# Designing an antibody Fv against a CRM domain-containing protein

The target is a CRM domain-containing protein from Lapidilactobacillus.

Target sequence: MLTSKQKRFLKSKANRLRPSLQVGKNGLNDAFVDDLVRTLETHELLKINILQNSDETAAELSQTLAETIPNLTVVQSLGRVLTLYRPASKIKNRKLSEEVNAIK

Starting Fv, numbered sequentially along each chain: VH: EVQLVQSGAEVKKPGSSVKVSCKASGYNLLRLALHWVRQAPGQGLEWIGEIFPVVDVAKYNQKFKDRATLTVDKSTSTAYMELSSLRSEDTAVYYCARQSIYGGVIYLGVWGQGTLVTVSS VL: DIQMTQSPSSVSASVGDRVTITCKASQSVKKRFAWYQQKPGKSPKLLIYKKNKLQSGVPSRFSDSGSGTDFTLTISSLQPEDFATYFCQQSYSTPRTFGGGTKVEIK

Backbone model:
């Protein structure tokens, strides 16, 4: 569970990120989640964009992502853009998450 | 193509334990959750729980929380469901099933063949 | 826990008949539900995982309707391979829960 201070740090780090993945008409699927988990394992923080033709809301997709991907946090939901954080499981990839954990 | 192959049928006495295996092939078991569901003879489906192999975290139906243990051996891509303190009402076919997601919905897209566990004196 | 009440428990029908199976949730599951088919001695198979989204290879004679608490599976013209037991399932919350099943039998 991230603190408010940790979330603010992550929002600052995400500020200049562009969405790296898209959710379209078909919504979340296995291939997207697999790609998302793989990407989060190396970068720990990313944005996704919910395309206009998706029939899922940001709130519903946030709920499904949090239920589907262990240790995933939806740091921010701004319009159709979700900012996602997941600490890497491999220690060598935990660069951002080490900074996050240091915040008291 | 994903396949889930389960261990063979077992006959157990009341009070004992059973450990059912579920080996995944053609897919990386470590990326998506694996669910366990049982079906008593002539009855419906009952969700036991799910395990997330990446973080080795399991969630249980409260009914089974004290008796069920879900584990994964990552080196062999094999999941296990152990049920202790067996009773006659635990007689059922036990299924493993891989979580699938489409349209933002979680469902069970690939099922093992099932393992009959019979609990009798 | 969300209870899924499925009816009827069985239906006797002929090839070509329209079959309707209903499922009622104890609270709203919105659009987050699925339908499964199970033939004797076999594992369940997914038919429909979100309103009218068919699993690959599922014939178009299968459809569903409804939302919230009430949903219906329809087989528009029953075929010999459709004699099976059907289950609804909610995917809105944990524990995942299934309806009690509907056995579709030959008349």
């Amino acid at each position: 569970m991230l603190t408010s201070k940790q979330k603010r740090f992550l929002k600052s780090k995400a500020n200049r990120l562009r969405p790296s993945l898209q959710v379209g008409k078909n919504g979340l699927n296995d291939a997207f989640v697999d790609d998302l988990v793989r990407t989060l394992e190396t970068h720990e923080l990313l944005k996704i964009n919910i395309l206009q033709n998706s029939d899922e809301t940001a709130a519903e997709l946030s709920q499904t992502l949090a239920e589907t991907i262990p240790n995933l946090t939806v740091v921010q939901s701004l319009g159709r853009v979700l900012t996602l954080y997941r600490p890497a499981s491999k220690i060598k990839n935990r660069k951002l998450s080490e900074e996050v954990n240091a915040i008291k | 193509e994903v396949q889930l192959v389960q261990s063979g049928a077992e006959v157990k006495k009341p009070g004992s334990s059973v450990k059912v295996s579920c080996k995944a092939s053609g897919y990386n078991l470590l990326r998506l959750a694996l669910h366990w569901v049982r079906q008593a003879p002539g009855q419906g489906l009952e969700w036991i729980g799910e395990i997330f192999p990446v973080v080795d975290v399991a969630k249980y139906n409260q009914k089974f929380k004290d008796r069920a243990t879900l584990t994964v051996d990552k080196s062999t891509s094999t999941a296990y469901m152990e049920l202790s303190s067996l009773r006659s009402e635990d007689t059922a076919v036990y299924y493993c099933a891989r979580q699938s997601i489409y349209g933002g919905v979680i469902y069970l897209g690939v099922w093992g063949q099932g393992t009959l566990v019979t609990v009798s004196s | 826990d969300i209870q899924m009440t499925q009816s009827p428990s069985s239906v006797s029908a002929s090839v070509g008949d329209r079959v309707t199976i209903t499922c009622k949730a104890s609270q709203s599951v919105k659009k987050r539900f699925a339908w499964y088919q199970q033939k004797p001695g076999k594992s369940p198979k997914l038919l429909i995982y979100k309103k009218n989204k068919l699993q690959s290879g599922v014939p178009s004679r299968f459809s569903d309707s409804g939302s919230g608490t009430d949903f219906t599976l329809t087989i528009s013209s029953l075929q010999p391979e459709d004699f099976a037991t059907y289950f609804c399932q909610q995917s809105y919350s944990t524990p995942r829960t299934f309806g009690g099943g509907t056995k579709v039998e030959i008349k």

All structures and binding changes here are predicted by a computational model, and none is measured.

## The CDR3 loops

What is the net effect on binding when the starting sequence takes the replacement VH Y102L?

None is predicted. The tyrosine only grazes target L28 and N29, and leucine still grazes L28, so the ring seems to contribute little. The start remains the parent sequence, the best so far, on which the next design is built.

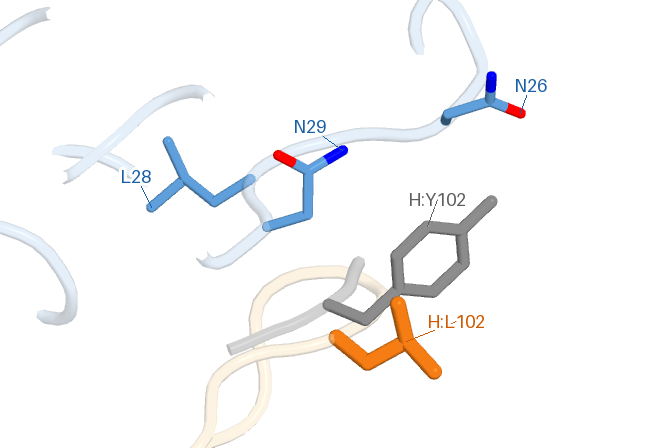
VH Y102L near target N26, L28 and N29, with the old side chain gray, the new one orange and target residues blue. Dashes in these pictures mark polar contacts in a single prediction; the text follows the consensus of the predictions, so the two can differ.

Is VL Y92A an improvement over the parent sequence?

No, predicted binding is on par, and the tyrosine stays. Alanine gives up faint contacts with target Q63 and E67, which appear dispensable here.

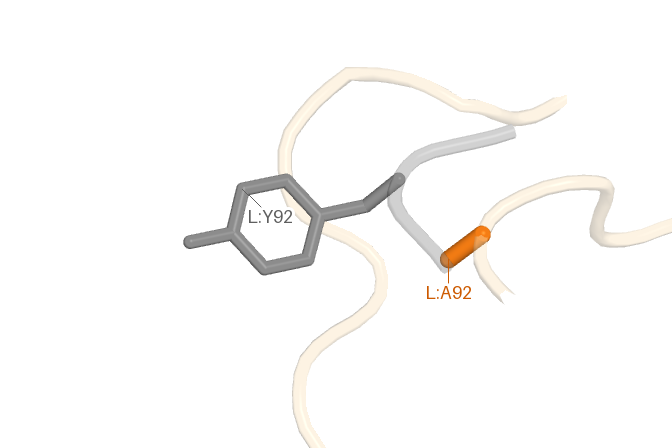
VL Y92A, with no target residue near enough to be drawn.

True or false: VH I101L + VH G104E strengthens binding.

False; modelled binding is essentially unchanged, and neither is kept. Leucine retains packing on target L28 but exchanges N29, V33 and T68 for T64. Glutamate loses glycine's backbone hydrogen bonds and sits near the like charges of target E56 and E60. A new hydrogen bond from VH S100 to target D30 may help compensate.

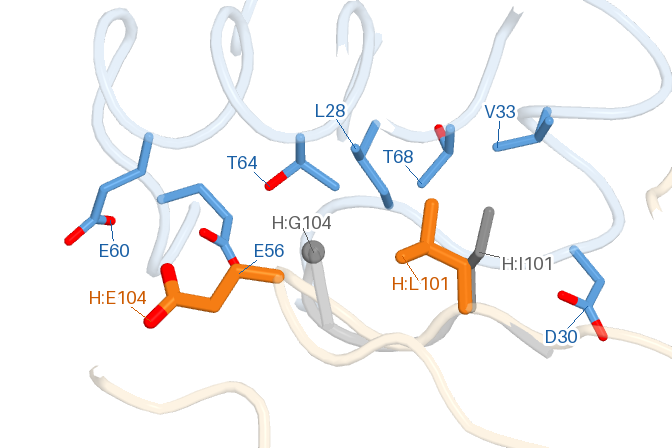
VH I101L + VH G104E among target L28, D30, V33, E56, E60, T64 and T68.

## Loops facing the target helices

What does VH L32Y do to binding overall?

It brings a predicted net gain, and this design becomes the parent sequence. Both side chains rest against target D30, so the local contacts do not explain the gain. Elsewhere, VH K59 meets target P70, VH V55 moves from P70 to target R86, and the VL T94 backbone bonds to target E67, while VH R98 loses its salt bridge to D30. The larger ring may subtly reseat the Fv.

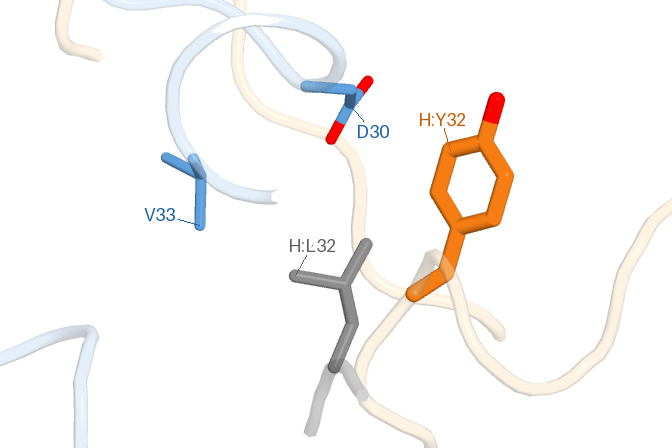
VH L32Y beside target D30 and V33.

Does VH I101Q + VL R32Y improve on the parent sequence?

No, it is a large step backward in predicted binding and is discarded. In the parent sequence, VH I101 nestles against target L28, N29 and V33, while VL R32 hydrogen-bonds to target E60, Q63 and T64. The variant cannot be placed reliably, so its contacts are unknown. Polar glutamine may suit that largely nonpolar patch poorly, but either replacement could be responsible.

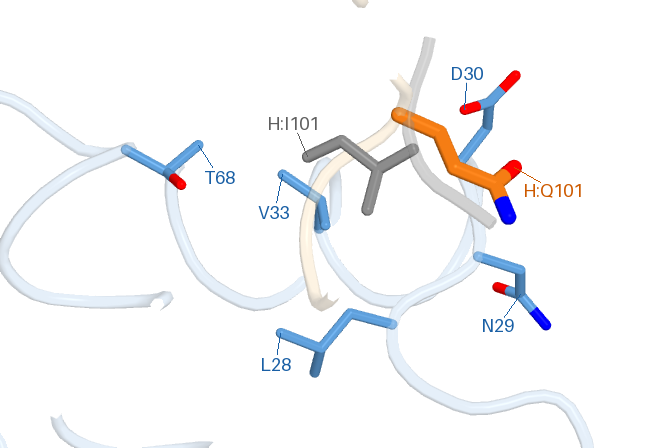
VH I101Q with target L28, N29, D30, V33 and T68.

True or false: VH V54W + VH K59H tightens binding.

False; computed binding gets weaker, and both are dropped. Valine touches target V37 and R38, whereas tryptophan keeps only V37. Histidine loses lysine's hydrogen bond to the target E67 backbone and its contact with P70. Too much bulk at one site or too little reach at the other could account for this.

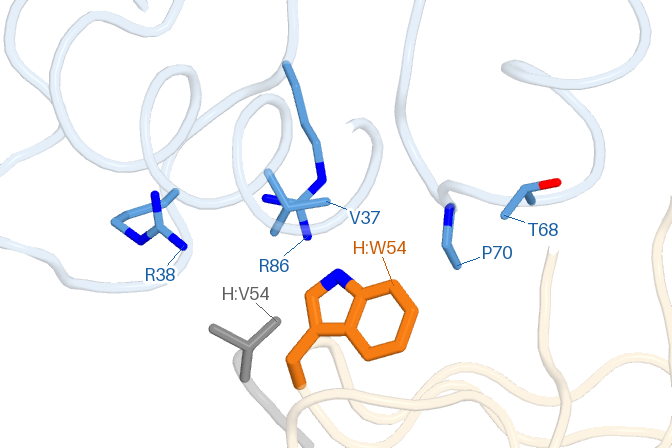
VH V54W with target V37, R38, T68, P70 and R86.

What is the net effect of VH V54I + VL Q55H?

The model finds none, so the parent sequence stands. Isoleucine preserves valine's contacts with target V37 and R38, as suits a similar branched side chain. Neither residue at VL 55 engages the target consistently.

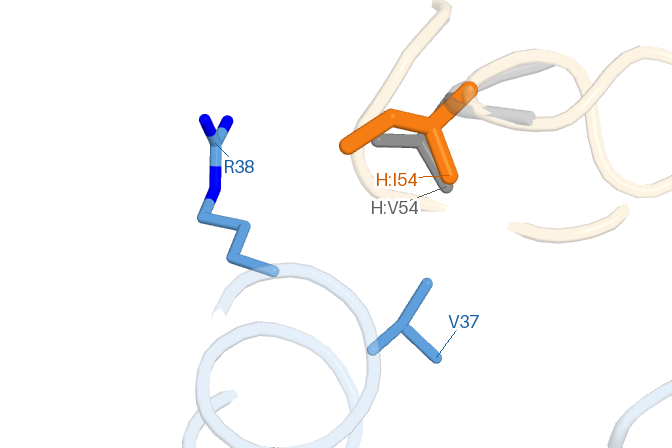
VH V54I beside target V37 and R38.

## CDR-H1 and target D34

Is VH R31H better than the parent sequence at binding the target?

No, it is a predicted step backward and is not kept. Arginine lies against target D34 and forms a salt bridge with it. Histidine still touches D34 and hydrogen-bonds to it and to target R38, but is mostly uncharged. Those bonds apparently cannot replace the charge pair.

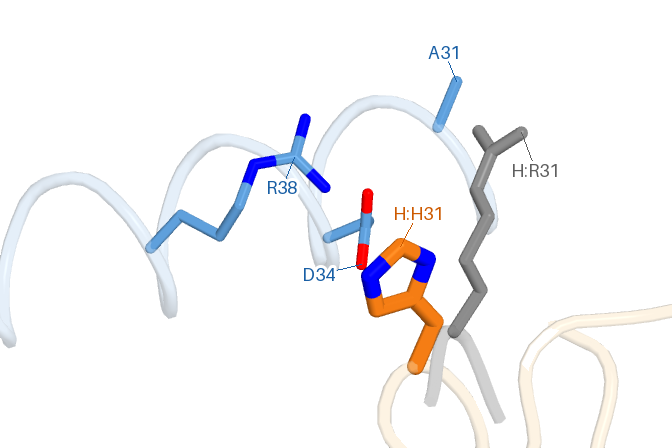
VH R31H with target A31, D34 and R38.

True or false: VH R31L strengthens binding.

False; predicted binding gets far weaker, so arginine stays. Leucine scarcely reaches target D34 and offers neither charge nor side-chain hydrogen bonds. Together with the histidine result, this suggests that a salt bridge serves best here, neutral polar contacts less well, and a hydrocarbon worst.

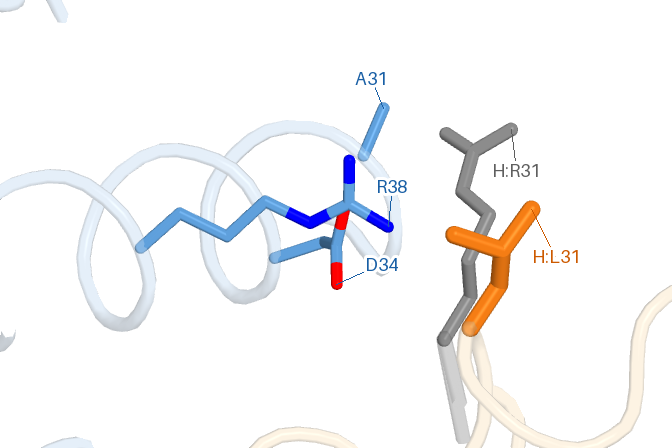
VH R31L with target A31, D34 and R38.

How does binding change overall with VH R31Y + VH G103H?

A large net loss is computed, and the pair is rejected. Tyrosine leaves target D34 for V37 and R38. Histidine keeps glycine's backbone bond to target L28 and adds contact with N26, while CDR-H2 loses contacts at target E67 and P70. The missing D34 salt bridge is a plausible cause, though the histidine may share the blame.

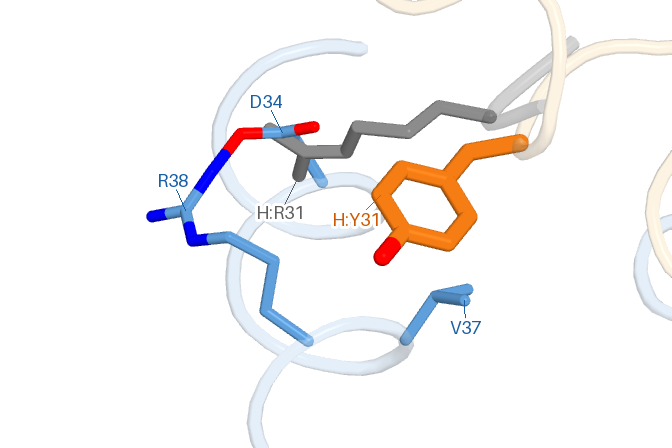
VH R31Y near target D34, V37 and R38, with the old binder laid onto the new pose.

## The target surface from E56 to T68

Is VH N28T + VL R32F an improvement?

No, modelled binding falls back, and the parent sequence is retained. VH 28 has no stable target contact either way. Phenylalanine leans on target E60 and Q63 but forfeits arginine's hydrogen bonds, while VL K31 gains a salt bridge to target E56. The lost bonds may matter, but an indirect effect of VH N28T cannot be excluded.

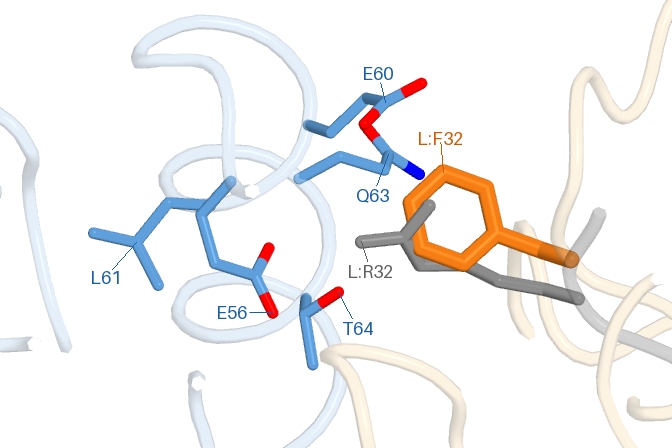
VL R32F with target E56, E60, L61, Q63 and T64.

True or false: VH G104E on its own strengthens binding.

False; binding is expected to weaken, and glycine stays. Glutamate again loses the backbone bond to target L28 and approaches E56 and E60, while VH I101 loses some of its hold on target N29 and D30. Charge repulsion probably disturbs the loop. The earlier neutral result, with VH I101L and a different parent sequence, suggests that the cost depends on context.

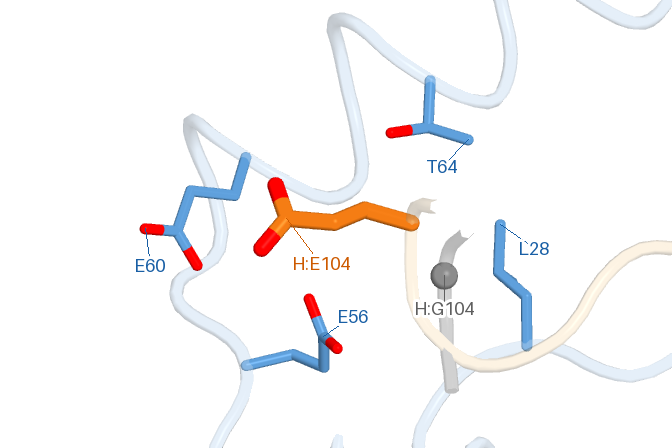
VH G104E with target L28, E56, E60 and T64.

What net effect does VL T94S have on binding?

None is predicted, and it is not carried forward. The backbone hydrogen bond to target E67 fades to a glancing contact, but VL R96 gains a salt bridge to that glutamate, perhaps balancing the loss.

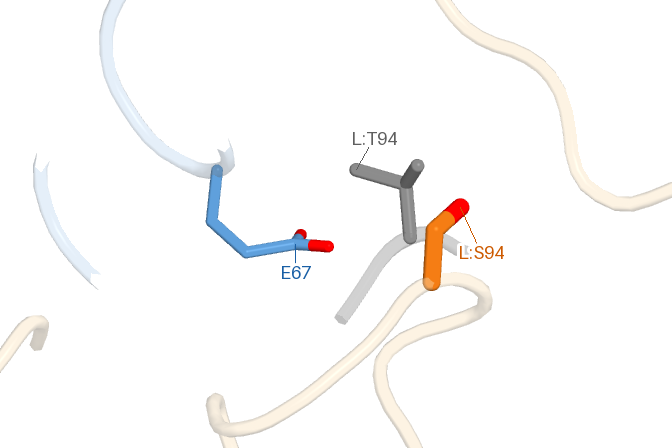
VL T94S beside target E67.

Does VH G104S + VL R32F improve on the parent sequence?

Yes, predicted binding improves, and this becomes the parent sequence. Serine keeps the backbone bond to target L28, packs against it, and adds hydrogen bonds to its backbone and to target E56. Phenylalanine trades arginine's hydrogen bonds for packing against target E60 and T64. VL K31 and VL R96 gain salt bridges to target E56 and E67, respectively. Since VL R32F also appears in a losing pair, the small hydroxyl side chain is a tempting explanation, but no design tests it alone.

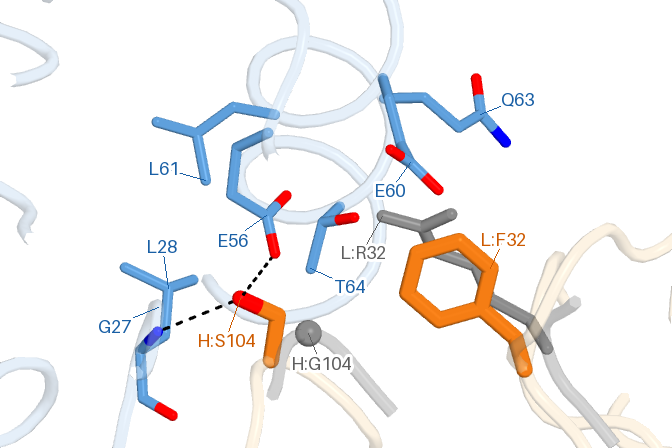
VH G104S + VL R32F among target G27, L28, E56, E60, L61, Q63 and T64.

True or false: VH Q99L + VL K31S makes binding stronger.

False; it weakens in the model, and neither is adopted. Leucine settles against target T68, which glutamine only brushes. Serine replaces lysine's salt bridge to target E56 with a hydrogen bond to E60. Losing that charge pair may be costly, but the whole pose also shifts, leaving the cause uncertain.

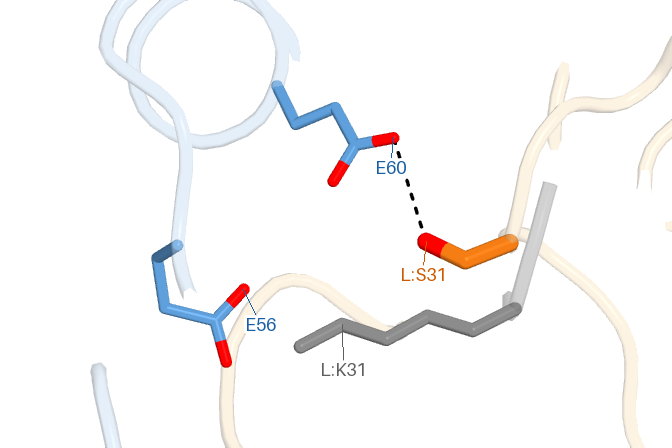
VL K31S near target E56 and E60.

What is the net effect of VH I106R?

It is a predicted net loss, so isoleucine stays. Isoleucine contacts target T68, and arginine extends this to T64 and E67 without forming a salt bridge. Meanwhile, VL R96 loses its hydrogen bond to the E67 backbone. The long, charged side chain may disrupt more than it adds.

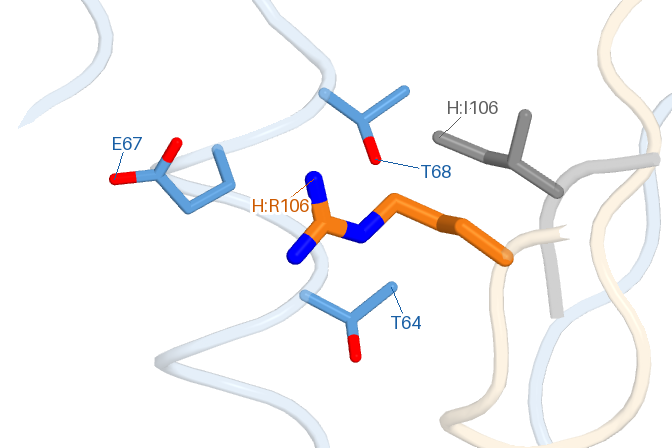
VH I106R with target T64, E67 and T68.

## The whole interface

The best design overall is VH L32Y + VH G104S + VL R32F. It is predicted to bind far better than the start, with moderate confidence in the modelled interface.

Final sequence: VH: EVQLVQSGAEVKKPGSSVKVSCKASGYNLLRYALHWVRQAPGQGLEWIGEIFPVVDVAKYNQKFKDRATLTVDKSTSTAYMELSSLRSEDTAVYYCARQSIYGSVIYLGVWGQGTLVTVSS VL: DIQMTQSPSSVSASVGDRVTITCKASQSVKKFFAWYQQKPGKSPKLLIYKKNKLQSGVPSRFSDSGSGTDFTLTISSLQPEDFATYFCQQSYSTPRTFGGGTKVEIK

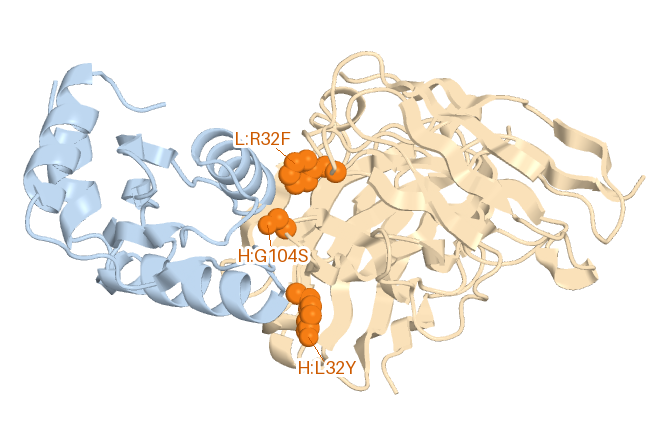
The final complex, with the target pale blue, the binder pale orange and side chains that differ from the start as orange spheres.

The predictions favor positive charges placed to pair with this target's acidic residues: VH R31 with D34, VL K31 with E56 and VL R96 with E67. The evidence is clearest for VH R31. They also favor tyrosine at VH 32 over target D30, and small, polar serine at VH 104 combined with phenylalanine at VL 32.

In the favored CDR-H3, the backbone of VH 101, 103 and 104 bonds to target D30 and L28, while aliphatic side chains at VH 101 and 106 cover target L28, V33 and T68. In CDR-H2, valine or isoleucine at VH 54 fits alongside lysine at VH 59.

The predictions argue against uncharged residues at VH 31, glutamate at VH 104 and arginine at VH 106. Glutamine at VH 101, tryptophan at VH 54 and serine at VL 31 are also suspect, though each is tested only in a pair.